# Nanobody substitutions at the surface of an acyl carrier protein

Target, acyl carrier protein from the Microgenomates group: MNTLNQLTPQEQRIIEIISSHFGLDKENVTPASDLVDDLNLQPLELVDLTETLNQKLDINLDTAEASQWKTILDIVHSVMENGDPIKIQANQVNE

Starting nanobody, numbered sequentially along the chain: QVQLQESGGGLVQAGGSLRLSCAASGNTSSIYPMGWYRQAPGKEREFVAAISRRGATLYADSVKGRFTISRDNAKNTVYLQMNSLKPEDTAVYYCASGDREYWGQGTQVTVSS

Here is the predicted structure of the unmutated complex.
């Protein structure tokens, strides 16, 4: 089943950035995905992700937040809590 | 290929300090993120600390406030300053690079009471 319809455009963009950063198949990445058990991501990989998120979304996540992340949804919440809503809006420019 | 070489391990009394080094060589254009893991006998390898390309740091809760990761980019070297060591910190410490693609051979840290 395709679960993309449950997500806001902002959530979809965040998940796409995460999937692209790690070279993951985005069809296998959901908000409920466990970073360690489902995606084989550990804190080493996550430290670099915060910089990618900050750059692509023009936000200022504190890297220390990554120590608390267990699921993709945790990352989404951190971005949404620290993001400027204007900067997290749906992608207006394609490459 | 990247080669990682750890050094600085040893035997130290509880409450003491050690500084580990991890020097990267070979094709070092993609060595970040870099970090430290450790493995005690009979346990799984666990994360200790990481540093990003731009210098952001992340620590396991068990070492936060006692350990400090740092780097010298001119030498492609990452350091782990370990203060207030406890017997529970006894482990083989491994340097990791490139999203855990590259690992060192490990350096033993033994903290005696």
């Amino acid at each position: 089943m395709n679960t993309l319809n449950q997500l806001t455009p902002q959530e979809q963009r965040i998940i796409e950035i995460i999937s692209s950063h790690f070279g993951l198949d985005k069809e296998n990445v959901t908000p409920a995905s466990d970073l360690v058990d489902d995606l084989n991501l550990q804190p080493l990989e996550l430290v670099d992700l915060t910089e990618t998120l900050n750059q692509k979304l023009d936000i200022n996540l504190d890297t220390a937040e990554a120590s608390q992340w267990k699921t993709i949804l945790d990352i989404v919440h951190s971005v949404m809590e620290n993001g400027d809503p204007i900067k997290i809006q749906a992608n207006q420019v394609n490459e | 290929q990247v080669q990682l070489q750890e050094s600085g391990g040893g035997l130290v009394q509880a409450g003491g300090s050690l500084r580990l080094s991890c020097a990267a060589s070979g094709n070092t254009s993609s060595i970040y993120p870099m970090g430290w893991y450790r493995q005690a006998p009979g346990k799984e390898r666990e994360f200790v600390a990481a540093i990003s390309r731009r210098g952001a740091t992340l620590y396991a809760d068990s070492v936060k406030g006692r350990f400090t990761i740092s780097r010298d980019n001119a030498k492609n070297t990452v350091y782990l300053q370990m203060n207030s060591l406890k017997p529970e910190d006894t482990a083989v410490y491994y340097c990791a690079s490139g999203d855990r693609e590259y690992w060192g051979q490990g350096t033993q840290v033994t903290v005696s009471s």

All structures and effects on binding described here are computed, not measured.

## 1. A56L

A56L, in CDR2, is predicted to improve binding. Alanine touches only target T63, whereas leucine also reaches V47, T50 and E51, and the backbone of binder R54 gains a hydrogen bond to E51. The longer nonpolar side chain probably covers this helical surface more fully. The variant becomes the incumbent.

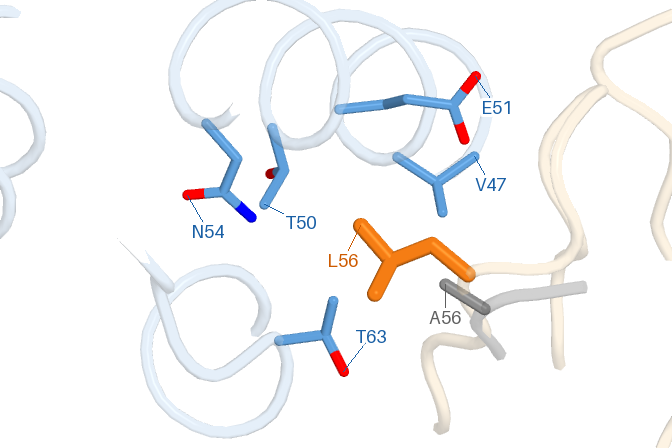
A56L (old side chain gray, new orange) beside target V47, T50, E51 and T63 (blue). In every panel, a dashed line is a polar contact in that particular model; a bond that most other predictions lack is treated as absent in the text.

## 2. A96W and R100K

Together, the CDR3 substitutions A96W and R100K are predicted to impair binding severely. In the incumbent, A96 grazes target L44, while R100 hydrogen-bonds to target N40 and forms a salt bridge with E45. The variant has no reliable pose. Crowding by tryptophan and the loss of arginine's hydrogen bonds could both contribute.

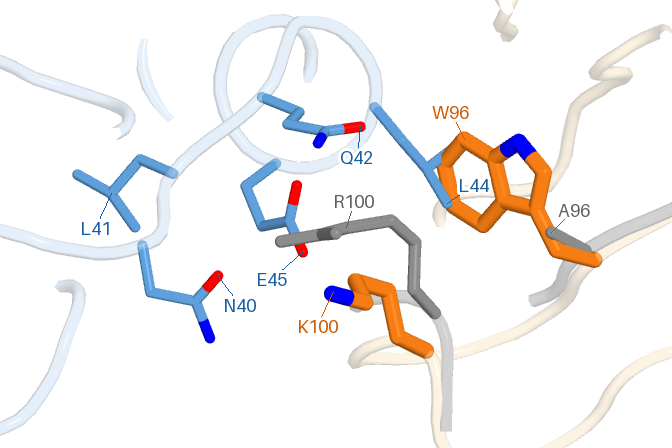
A96W and R100K laid onto the earlier pose, with target N40, Q42, L44 and E45.

## 3. Y32V and S52P

Pairing Y32V in CDR1 with S52P in CDR2 is also predicted to impair binding greatly. Y32 has little contact with target D48, but S52 lies against V47 and D48 and hydrogen-bonds to E51. No dependable pose emerges. Proline removes the hydroxyl and constrains the backbone, although its effect cannot be separated from that of valine.

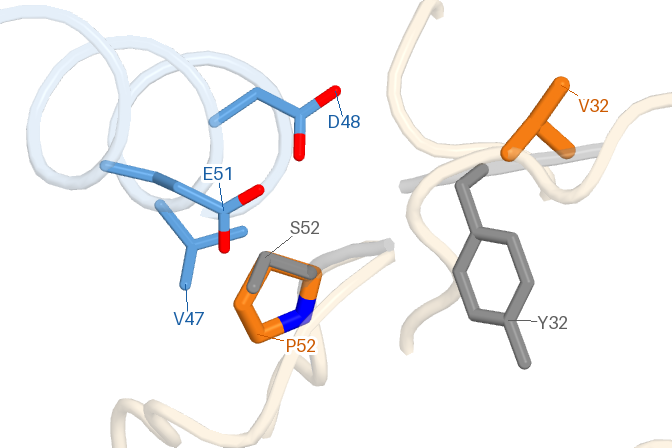
Y32V and S52P laid onto the earlier pose, with target V47, D48 and E51.

## 4. Y32G and P33A

Binding is predicted to improve with Y32G and P33A, both in CDR1. Position 32 stays marginal to the interface. P33 rests on target L44 and D48; A33 gives up L44 but forms a backbone hydrogen bond to D48, plausibly through the amide hydrogen that proline lacks. The backbone of binder R53 also gains a bond to target E51, while L56 loses V47 and T63. Neither substitution is tested alone, and both carry forward.

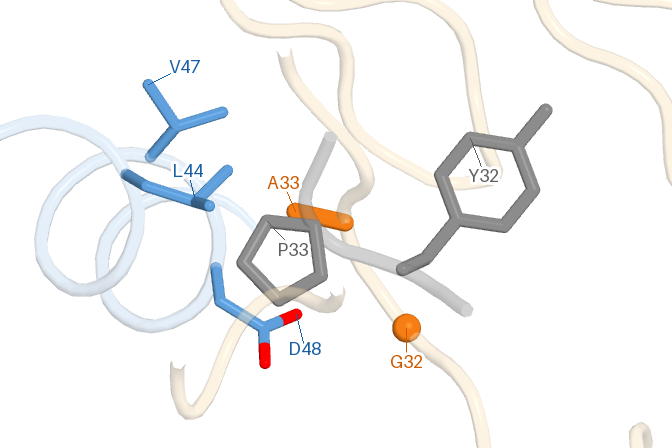
Y32G and P33A with target L44, V47 and D48.

## 5. R100K

On its own, R100K is predicted to impair binding. Lysine retains the salt bridge to target E45 but loses the hydrogen bond to the N40 backbone, and binder Y37 loses its bond to target Q42. Positive charge alone thus appears insufficient: arginine's broad guanidinium group can serve several partners at once.

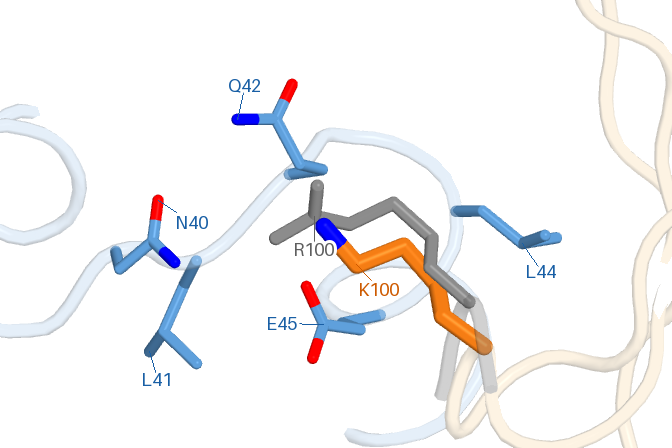
R100K with target N40, Q42 and E45.

## 6. L58N

The CDR2 substitution L58N is predicted to impair binding. Leucine spans target P43, V47 and T63, while asparagine touches only T63. A polar amide is probably a poor cover for the nonpolar patch formed by proline and valine.

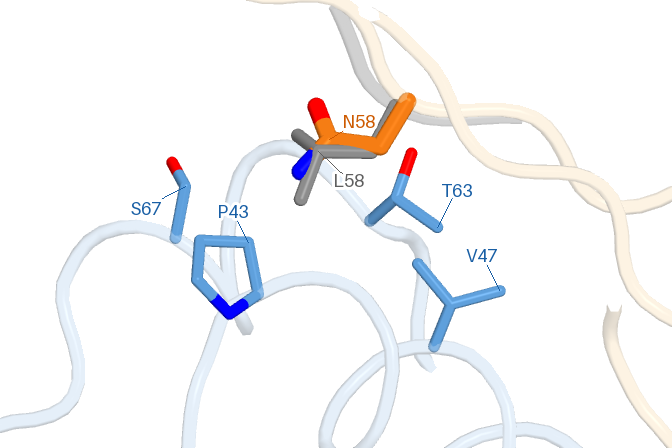
L58N with target P43, V47, T63 and S67.

## 7. R100W

With R100W, the prediction is again impaired binding. Tryptophan makes no persistent target contact, forfeiting arginine's links to N40, Q42 and E45. Binder Y37 and F47 also lose contacts with target Q42 and L44, respectively. Aromatic bulk seems unable to replace a charged hydrogen-bond donor here.

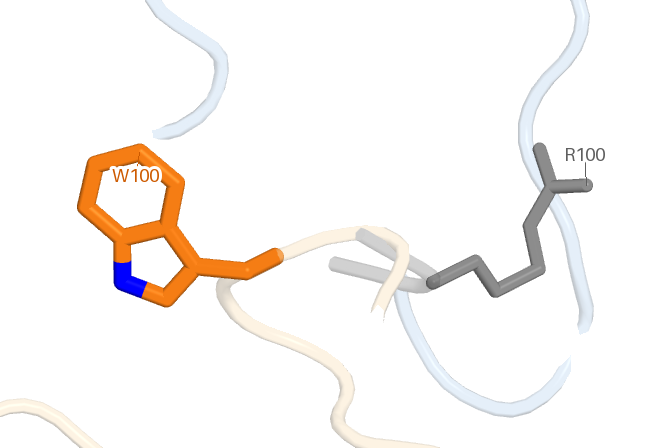
R100W, with the old binder laid onto the new pose and no target residue close enough to draw.

## 8. A50S

A50S, in CDR2, is predicted to impair binding sharply. The alanine methyl sits against target L44 and V47, and the serine variant cannot be placed with confidence. One likely cost is burying a hydroxyl among side chains that cannot hydrogen-bond to it.

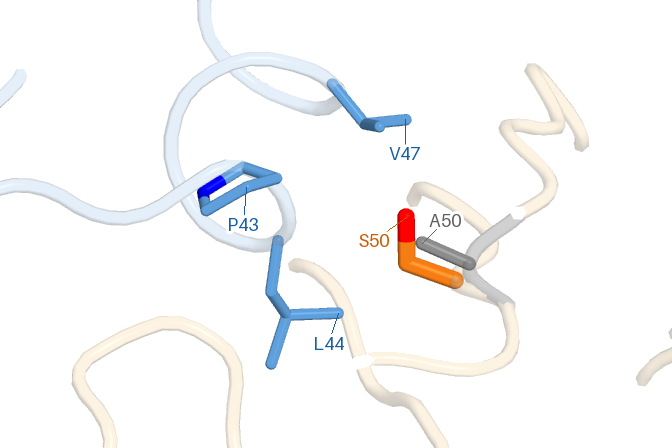
A50S with target P43, L44 and V47.

## 9. A50I

At the same position, A50I is predicted to impair binding, though less than serine. Isoleucine keeps target L44 and V47 and adds P43, but binder Y37, F47 and L58 each lose a contact, and binder D99 lies close to the like-charged target D48. The extra bulk may displace the surrounding interface. Position 50 appears to need a side chain that is both small and nonpolar.

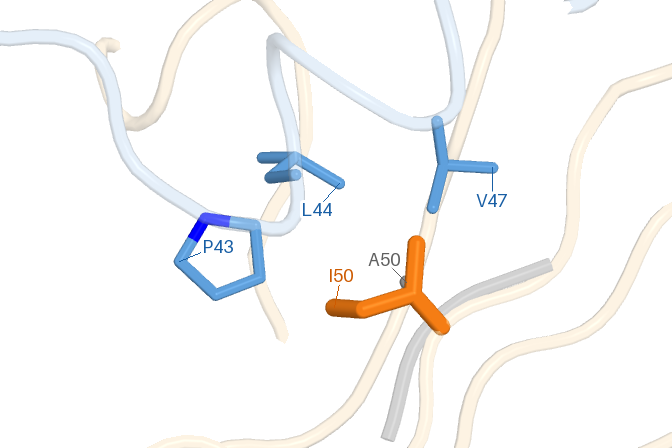
A50I with target P43, L44 and V47.

## 10. G35I

A large impairment of binding is predicted for G35I, in CDR1. Glycine only brushes target L44, and the variant yields no trustworthy pose. Isoleucine may occupy space that L44 needs, although the contacts do not establish this.

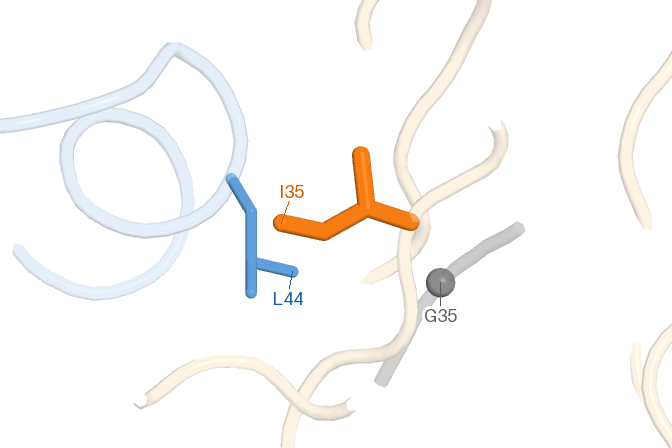
G35I with target L44.

## 11. D99L

D99L, in CDR3, is predicted to improve binding. Aspartate makes only glancing contact with target E45, whereas leucine settles against target F22. The benefit may come both from the new hydrophobic contact and from removing a negative charge near an acidic surface. This variant replaces the incumbent.

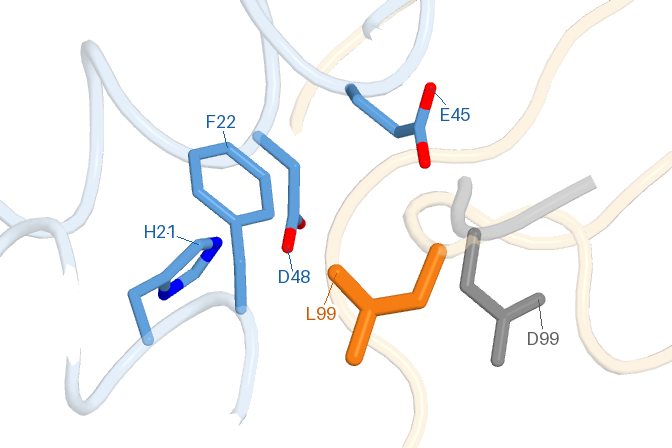
D99L with target H21, F22, E45 and D48.

## 12. L56K and L58V

Combining L56K and L58V in CDR2 is predicted to impair binding markedly. Position 56 loses target T50 and E51, position 58 loses P43 and V47, and both new residues touch only T63. Lysine forms no salt bridge with E51. Reduced nonpolar coverage is a plausible cause, but the individual contributions are unresolved.

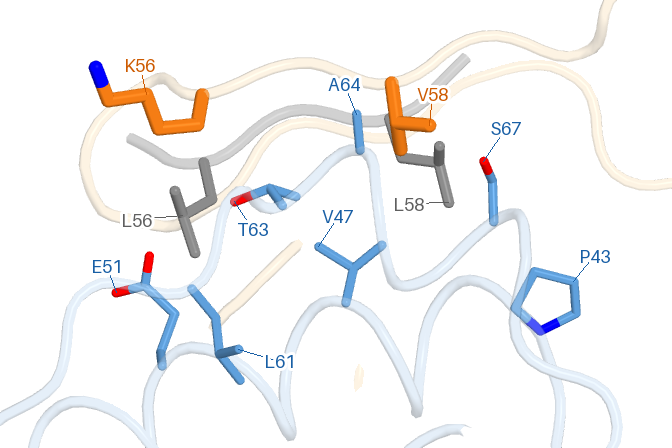
L56K and L58V with target P43, V47, E51 and T63.

## 13. G98P

G98P, in CDR3, is predicted to leave binding essentially unchanged. Glycine skims target L44, E45 and D48. Proline rests on D48, and binder L99 gains contact with target E45, including a backbone hydrogen bond. These additions bring no clear benefit, for reasons the contacts do not reveal, and the incumbent stays.

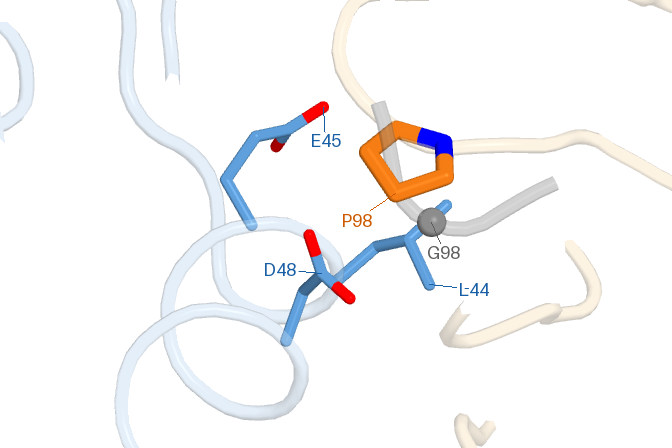
G98P with target L44, E45 and D48.

## 14. R54Q and G98P

Predicted binding is also preserved when R54Q, in CDR2, accompanies G98P. Glutamine loses target Q55 but keeps the backbone hydrogen bond to E51, and proline repeats its previous contacts. Arginine's charge appears dispensable in this combination, which is not carried forward.

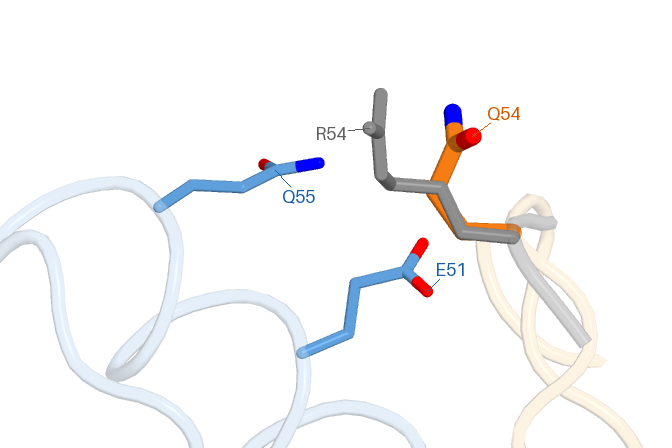
R54Q with target E51 and Q55.

## 15. M34L and E101R

M34L in CDR1 and E101R in CDR3 are jointly predicted to impair binding. Position 34 remains barely in reach of target L44. E101 has no stable target contact, whereas R101 forms a salt bridge with target E45, but binder L99 loses target F22. The new ion pair may not compensate for that loss; neither substitution is isolated.

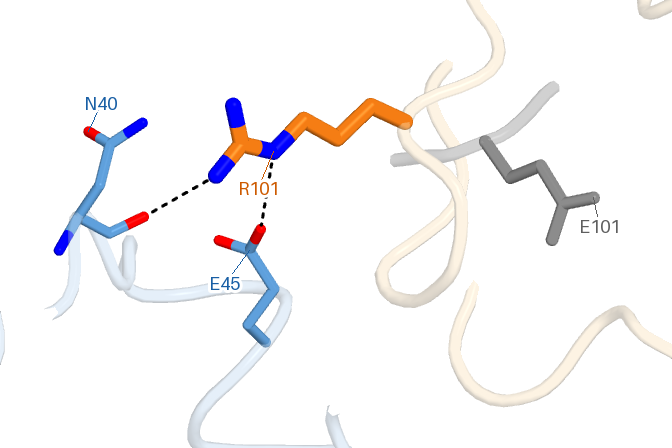
E101R with target N40 and E45.

## 16. R54Q

R54Q alone has little predicted effect on binding. The contact with target Q55 again disappears while the backbone bond to E51 persists, suggesting that Q55 contributes little. The incumbent is retained.

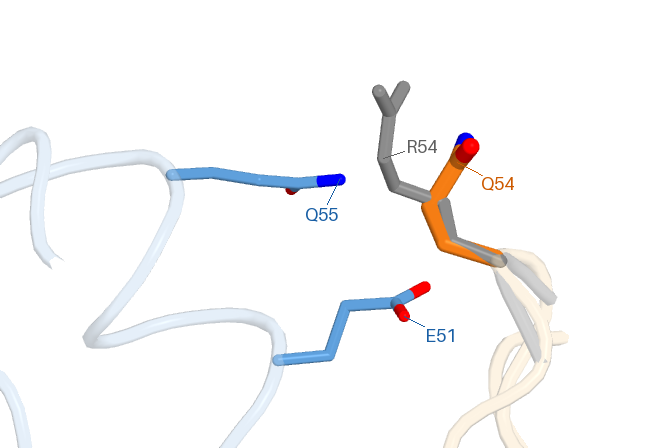
R54Q with target E51 and Q55.

## 17. R54S

R54S is likewise predicted to preserve binding. Serine gives up arginine's packing against target E51 and Q55, keeps the backbone bond and adds a side-chain hydrogen bond to E51. Position 54 therefore seems to act mainly through its backbone. The incumbent is unchanged.

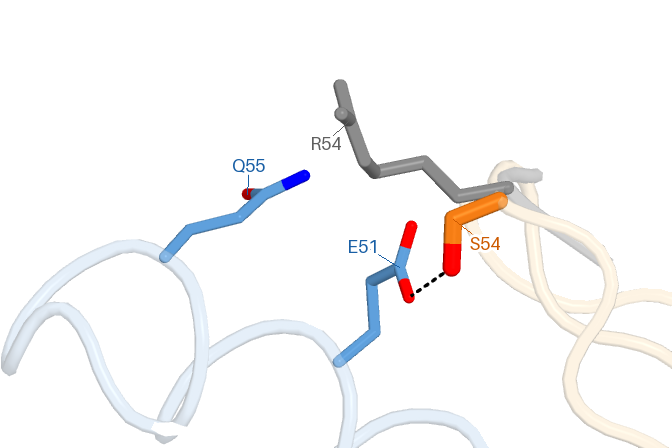
R54S with target E51 and Q55.

## 18. L58R and G98T

L58R with G98T is predicted to impair binding substantially. R58 keeps target P43, V47 and T63 and adds S67, while T98 presses on target L44 and D48, which glycine only skims. Binder L99 loses target F22. A charge beside the nonpolar patch or a shifted CDR3 could each outweigh the added contacts.

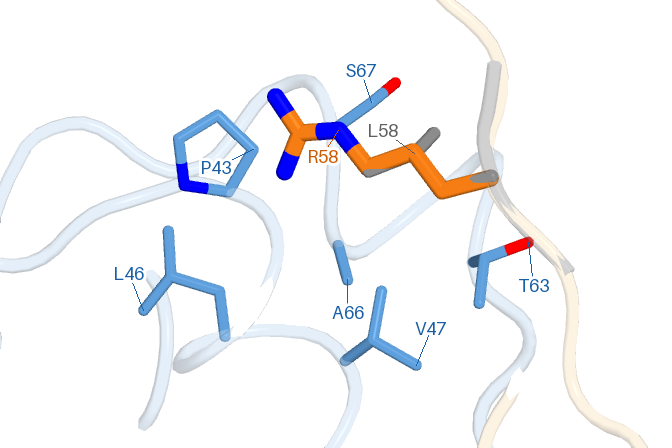
L58R with target P43, V47, T63 and S67.

## Best design and target preferences

The best design is variant 11, which carries Y32G, P33A, A56L and D99L. It has a confidently modelled interface and is predicted to bind far better than the starting nanobody.

Final sequence: QVQLQESGGGLVQAGGSLRLSCAASGNTSSIGAMGWYRQAPGKEREFVAAISRRGLTLYADSVKGRFTISRDNAKNTVYLQMNSLKPEDTAVYYCASGLREYWGQGTQVTVSS

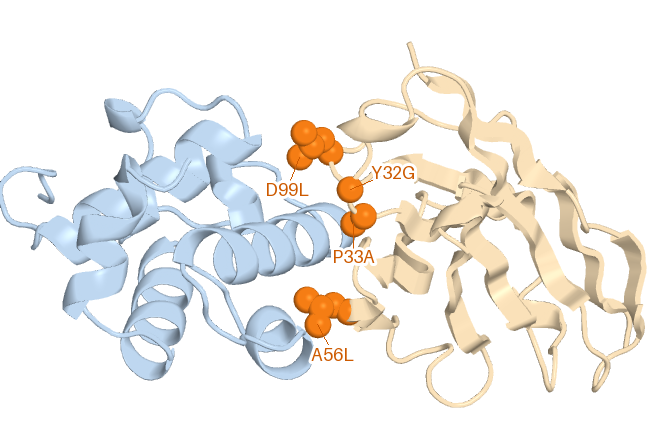
The final complex, with the target pale blue, the binder pale orange and side chains that differ from the start as orange spheres.

The predictions favor closely fitted nonpolar cover over target P43, L44 and V47, supplied by binder Y37 and F47 in the framework, a small alanine at 50 and leucine at 58. Leucines at binder positions 56 and 99 extend this cover to target T50 and E51 on one side and F22 on the other.

The target's acidic residues appear to want well-placed hydrogen-bond donors. D48 meets the backbone of binder A33, introduced together with G32. E51 meets binder S52 and the backbones of 53 and 54, with arginine, glutamine and serine all tolerated at 54. Arginine is preferred at binder position 100, where it links target E45 to the N40 backbone.

The predictions disfavor polarity or bulk at binder position 50, isoleucine at 35, asparagine at 58, aspartate at 99, and lysine or tryptophan at 100. Added contacts or salt bridges do not ensure better predicted binding, particularly when existing nonpolar contacts are lost.